# A nanobody against a helix-hairpin-helix protein

The target is a helix-hairpin-helix motif-containing protein from Gammaproteobacteria.

Target sequence: MQGIRFNKLSILLCTLLLTFIATSQLHANGLRDAAQNRISIAQQSAERINVNTASAEQLAALPGIGPSRAEAIIALRNEKGSFTNTNELQQIRGIGAATAARLEPLISF

Starting nanobody, numbered sequentially along the chain: QVQLQESGGGLVQAGGSLRLSCAASGNTSSIKSTGWYRQAPGKEREFVAGIYSGGSTYYADSVKGRFTISRDNAKNTVYLQMNSLKPEDTAVYYCAVALRYGGYDEDEYDYWGQGTQVTVSS

Backbone model:
């Protein structure tokens, strides 16, 4: 009984796991799209760049910024103390309202 | 309006030193940054070093540890101390100023000096 139980239990658990995985895949296509969207939003939020602590390299990776403008952001940050909102970045030459709007979801303070 | 005059260029042996000066006149209180650029014959002008009005400095990788930018506000003058000079540092050196915060690309600067020649012999 015990030897049959261990072998048959392992086979049963493997078959239950395989059938569970298969049925989950059929249901998961719609839920997977929604979950992937929520994971992407959470990852984006967790990876927002804090402009008051970010390195020049992190700032340069932002759209419309690049290495040259990243140095200007750091210089202005040092002179004013800190940024409090995205509109303050428009003091940087070449950062207009459109660029500031593109940056808004990617940065924090 | 801002006018700039570079000085301090010349001929120096490799390993030597020079100090360039960029004297500003006119509306100097509006200056937000001053940069040094250089252009060797047949090459595009390239950034060397910059200083912002609050004192933050930055350098091209090719000159880090050898060149130092500084400012004397009483004289409205920015200096570029160039040490350990190499033949590849031979160029005309230009200073430029910006009246707004910006990066160090050439189109960020509003006024330029006429340039001073630096020649480093081997």
């Amino acid at each position: 009984m015990q030897g049959i139980r261990f072998n048959k239990l392992s086979i049963l658990l493997c078959t239950l796991l395989l059938t569970f995985i298969a049925t989950s895949q059929l249901h998961a296509n719609g839920l997977r799209d929604a979950a992937q969207n929520r994971i992407s939003i959470a990852q984006q939020s967790a990876e927002r760049i804090n402009v008051n602590t970010a390195s020049a390299e992190q700032l340069a990776a932002l759209p419309g910024i690049g290495p040259s403008r990243a140095e200007a952001i750091i210089a202005l940050r040092n002179e004013k103390g800190s940024f409090t909102n995205t509109n303050e970045l428009q003091q940087i030459r070449g950062i207009g309202a459109a660029t500031a709007a593109r940056l808004e979801p990617l940065i924090s303070f | 309006q801002v006018q700039l005059q570079e000085s301090g260029g010349g001929l120096v042996q490799a390993g030597g030193s020079l100090r360039l000066s960029c004297a500003a006149s006119g509306n100097t209180s509006s200056i937000k940054s001053t940069g040094w650029y250089r252009q060797a014959p047949g090459k595009e002008r390239e950034f060397v070093a910059g200083i912002y009005s609050g004192g933050s400095t930055y350098y091209a990788d090719s000159v880090k540890g050898r060149f130092t930018i500084s400012r004397d506000n009483a004289k409205n003058t920015v200096y570029l101390q160039m040490n350990s000079l190499k033949p590849e540092d031979t160029a005309v050196y230009y200073c430029a100023v910006a009246l707004r915060y910006g990066g160090y690309d050439e189109d960020e600067y509003d006024y330029w000096g006429q340039g001073t020649q630096v020649t480093v012999s081997s």

Every structure and outcome here is a computer prediction, and nothing has been measured in a laboratory.

## The middle of CDR3

What does Y101F do? The binder's Tyr101 rests against the target's Ala75, Leu76 and Glu79, with hydrogen bonds to Glu79 and, backbone to backbone, Arg93.

Result: The replacement is predicted to improve binding and enters the parent sequence, the best design so far. Phe101 loses the Glu79 hydrogen bond but keeps the other contacts. This largely nonpolar patch probably values the ring more than the hydroxyl.

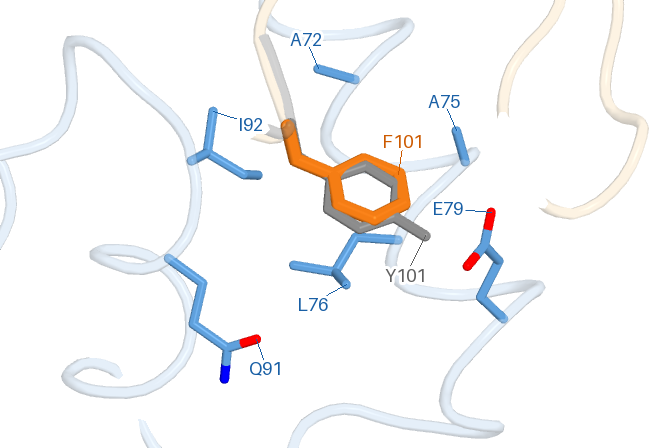
Y101F near the target's Ala75, Leu76 and Glu79, with the old side chain gray, the new one orange and target residues blue. Throughout, dashed lines are the polar contacts of just the one model drawn; the text counts only contacts that most of the models share.

How does G103Q fare, given that the binder's Gly103 only grazes the target's Ser68, Arg69 and Ala72?

Result: The mutant scores far below the parent sequence and is dropped. It cannot be placed reliably on the target. Glutamine may need more room than exists here, or the loop may depend on glycine's flexibility.

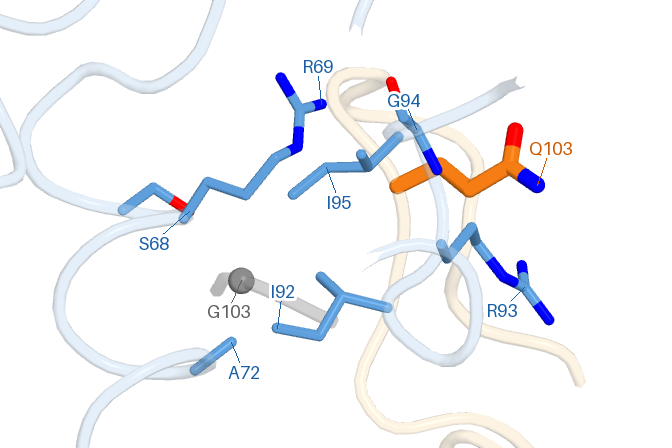
G103Q laid onto the parent's pose, near the target's Ser68, Arg69, Ala72 and Arg93.

The binder's Tyr104 lies against the target's Pro67, Ser68 and Glu71, and makes a backbone hydrogen bond with Ser68. What follows from Y104R?

Result: A predicted loss, so Tyr104 stays. The mutant's position on the target is uncertain. Arginine could in principle pair with Glu71, but a flat ring seems to suit this surface better.

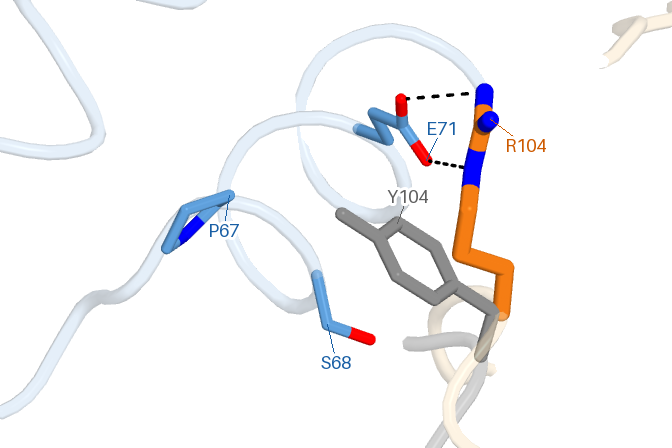
Y104R beside the target's Pro67, Ser68 and Glu71.

What about G102A, where the binder's glycine brushes the target's Ala72, Ile92 and Arg93?

Result: A large predicted gain, and Ala102 joins the parent sequence. It still touches Ala72 and Arg93 only lightly, but contacts shift elsewhere. The binder's Gly55 and Ser56 take over from Ser53 in hydrogen bonding to Glu79, Tyr58 leaves Glu71, and Arg100 no longer holds its charge near that of Arg93. The methyl group may steady the loop and reseat the binder, though its own contacts do not explain the gain.

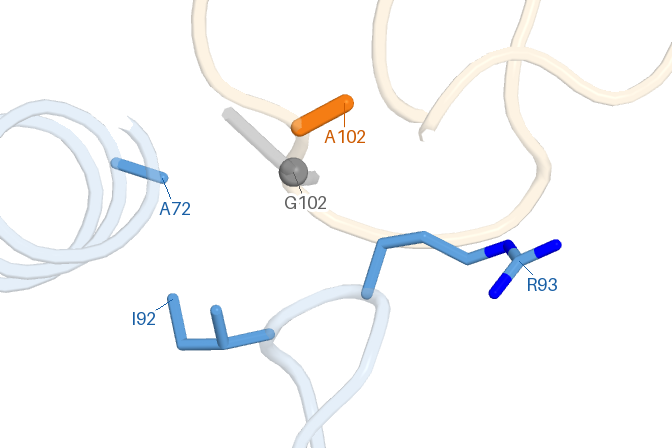
G102A near the target's Ala72, Ile92 and Arg93.

## Ser56 and the flanks of CDR3

In CDR2, the binder's Ser56 now touches the target's Glu79 and hydrogen bonds to it through both backbone and side chain. How does S56M compare?

Result: It underperforms in silico and is set aside. Met56 lies against the target's Ala75 and Asn78 instead. The binder's Gly55 also loses its bond to Glu79, and Arg100 its contact with Ile92. The new packing apparently does not repay the lost polar contacts.

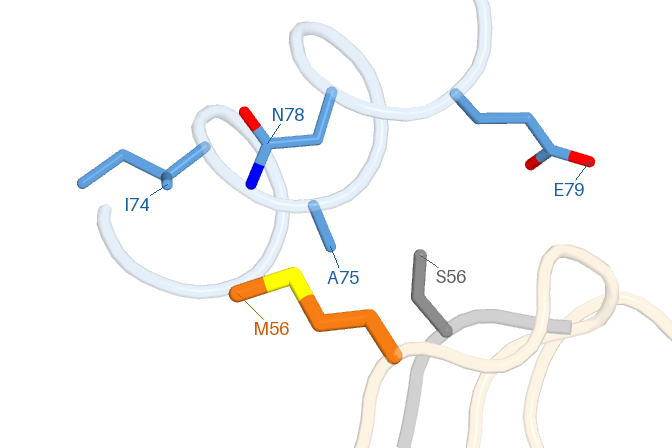
S56M beside the target's Ala75, Asn78 and Glu79.

The binder's Arg100 stretches along the target's Gln91, Ile92 and Arg93 and hydrogen bonds to the backbone of Gln90. What happens with R100T?

Result: The replacement is predicted to impair binding severely, and Arg100 is kept. No dependable arrangement of the complex emerges. Threonine is probably too short to cover this stretch or reach Gln90.

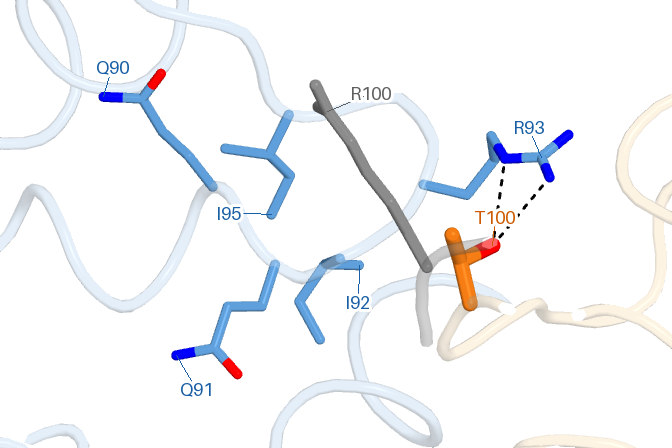
R100T near the target's Gln90, Gln91, Ile92 and Arg93.

The binder's Asp107 has only marginal contact with the target's Arg93. What does D107E bring?

Result: It is predicted to be tolerated, with no real change, so the parent sequence stands. Glu107 remains just as peripheral, while the binder's Arg100 comes near the like charge of Arg93. An acid this far out probably gains little from extra length.

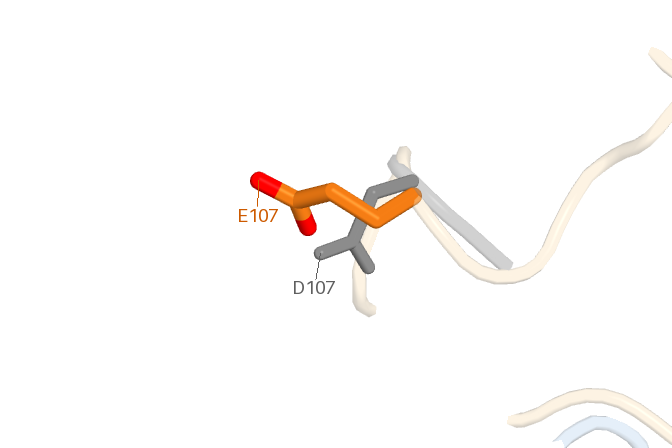
D107E, with no target residue close enough to be drawn.

## The end of CDR2

In the current parent sequence, the binder's Tyr58 has no consistent contact with the target. What is the effect of Y58R?

Result: The mutant outperforms its parent in silico, and Arg58 is carried forward. It forms a salt bridge with the target's Glu71. A long, positive side chain seems to put an idle position to use.

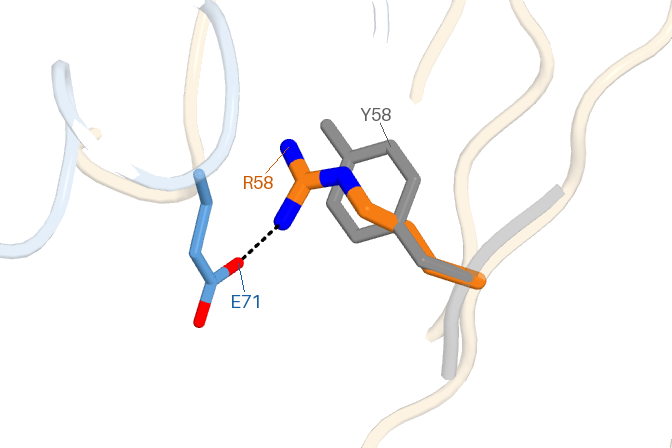
Y58R and the target's Glu71.

With the binder's Arg58 paired to the target's Glu71, what does R58D do?

Result: It is predicted to be strongly damaging, and arginine remains. Asp58 puts a negative charge near Glu71, likely turning attraction into repulsion. The series fits a preference for complementary charge: positive ahead of neutral, and negative far behind positive.

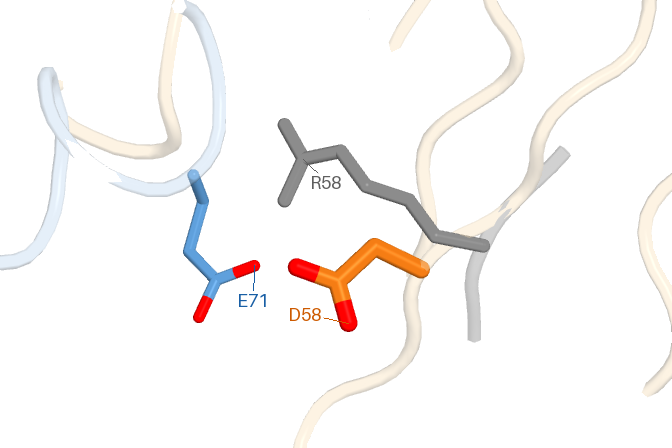
R58D and the target's Glu71.

## Both loops along the target's helix

The binder's Phe101 now contacts the target's Ala75, Leu76, Glu79 and Ile92, and its backbone bonds to those of Gln91 and Arg93. How does F101G fare?

Result: A large predicted loss, so Phe101 stays. The mutant has no trustworthy placement. Glycine gives up the packing that both aromatic residues supplied, and may also loosen the backbone pairing.

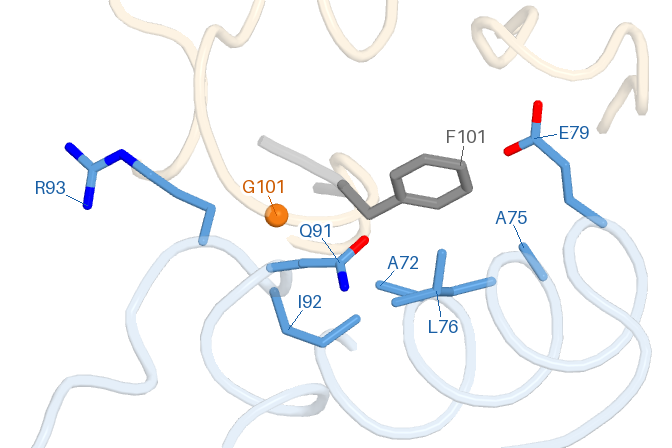
F101G laid onto the parent's pose, near the target's Ala75, Leu76, Glu79 and Ile92.

The backbone of the binder's Gly54 hydrogen bonds to the target's Glu79. What comes of G54P?

Result: The mutant scores below the parent sequence and is not kept. Pro54 touches Glu79 without that bond. Proline has no backbone NH to donate, and its ring may also distort the turn.

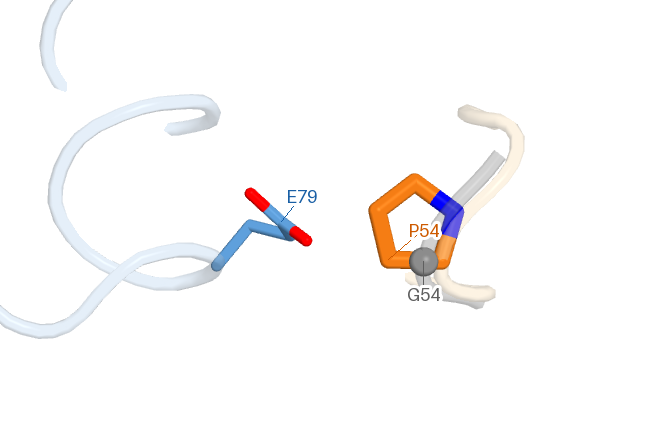
G54P beside the target's Glu79.

The binder's Ala102 sits in light contact with the target's Ala72 and Arg93. What does A102E do?

Result: It is predicted to impair binding greatly, and alanine is retained. The complex can no longer be modelled with confidence. Despite the nearby Arg93, the space probably accepts a methyl group but not a longer, charged side chain.

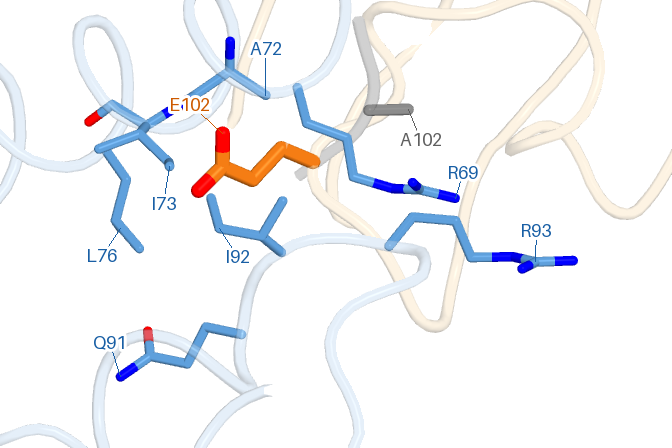
A102E laid onto the parent's pose, near the target's Ala72, Leu76, Ile92 and Arg93.

How does G54N compare with the binder's Gly54 and its backbone bond to the target's Glu79?

Result: It underperforms by a wide margin in silico, leaving Gly54 in place. Asn54 bonds to the backbone of the target's Ala75 and touches Glu79, but the original bond is gone, as is the contact between the binder's Phe101 and Ile92. Asparagine has a backbone NH, so proline's lack of one cannot be the whole story. Both mutants suggest that a side chain here disturbs the turn's approach to Glu79.

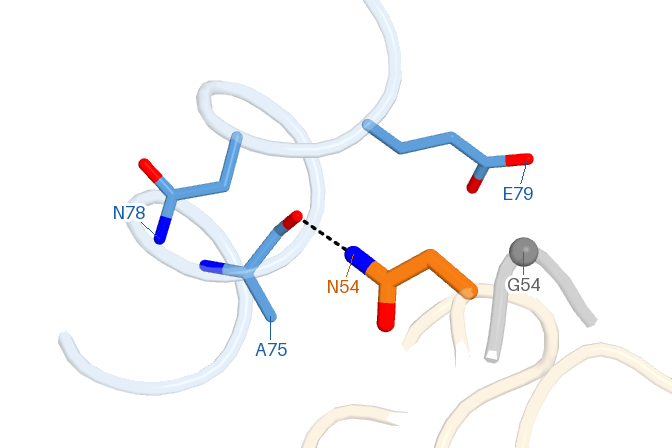
G54N near the target's Ala75, Asn78 and Glu79.

The binder's Tyr52 leans on the target's Ala75. What changes with Y52W?

Result: The mutant scores level with the parent sequence, which keeps tyrosine. Trp52 makes the same contact, so either ring appears sufficient to cover the small alanine.

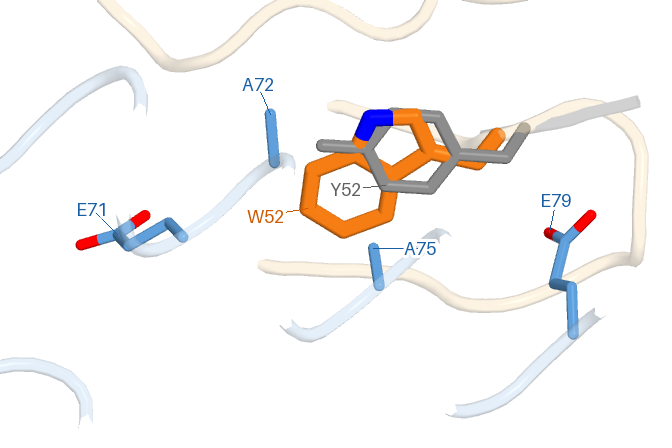
Y52W near the target's Glu71, Ala72, Ala75 and Glu79.

The binder's Asp105 touches the target's Ser68 and makes a backbone hydrogen bond with it. What is the effect of D105S?

Result: The replacement is predicted to be neutral and is not adopted. Ser105 preserves the backbone bond and adds a side-chain bond to Ser68. The shared backbone contact may matter more than which small polar side chain is present.

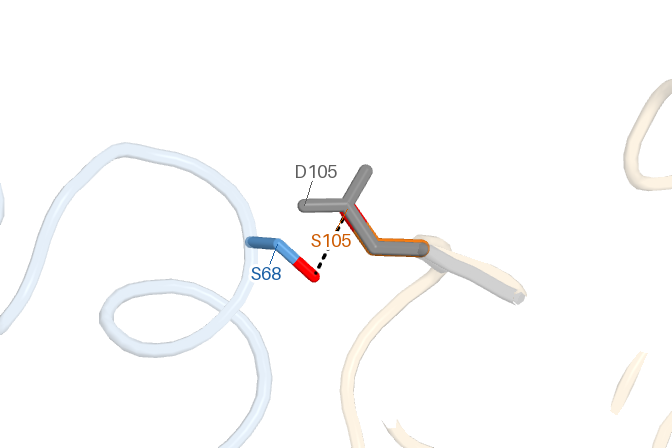
D105S beside the target's Ser68.

What does Y52Q do where the binder's Tyr52 meets the target's Ala75?

Result: A predicted loss, so tyrosine stays. Gln52 still touches Ala75, but the binder's Phe101 trades Ala75 for Gln91, and Arg100 loses Ile92. Since tryptophan is tolerated, an aromatic ring here may help seat the neighboring CDR3.

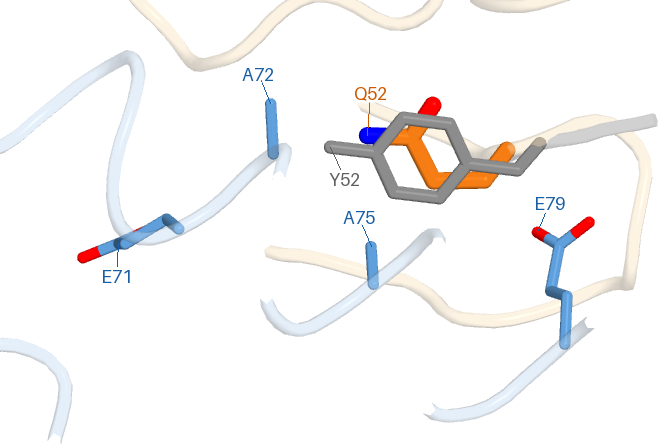
Y52Q near the target's Glu71, Ala72, Ala75 and Glu79.

## What the target wants

The best design carries Y58R, Y101F and G102A. It scores far above the starting nanobody, and its interface is predicted with confidence.

Final sequence: QVQLQESGGGLVQAGGSLRLSCAASGNTSSIKSTGWYRQAPGKEREFVAGIYSGGSTRYADSVKGRFTISRDNAKNTVYLQMNSLKPEDTAVYYCAVALRFAGYDEDEYDYWGQGTQVTVSS

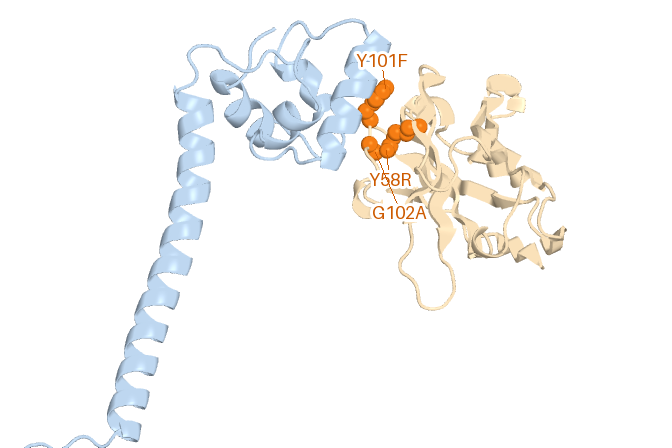
The final complex, with the target pale blue, the binder pale orange and side chains that differ from the start as orange spheres.

The predictions favor an interface built around CDR3. Binder position 101 wants a nonpolar ring against the target's Ala75, Leu76 and Ile92, with its backbone paired to Gln91 and Arg93. Beside it, they favor a long arginine at 100 reaching the target's Gln90, alanine at 102, glycine at 103, and tyrosine at 104 against the target's Pro67 and Ser68. The binder's Glu108 and Asp110 also contact Arg93, but neither is varied here.

In CDR2, the predictions favor an aromatic residue at 52 over the target's Ala75, glycine at 54 and serine at 56 near Glu79, and a positive charge at 58 facing Glu71. Binder positions 105 and 107 tolerate the modest changes tried.

The changes to avoid, by these predictions, are long side chains at binder positions 102 and 103, short ones at 100 and 101, loss of the rings at 52 and 104, proline or asparagine at 54, methionine at 56, and a negative charge facing the target's Glu71.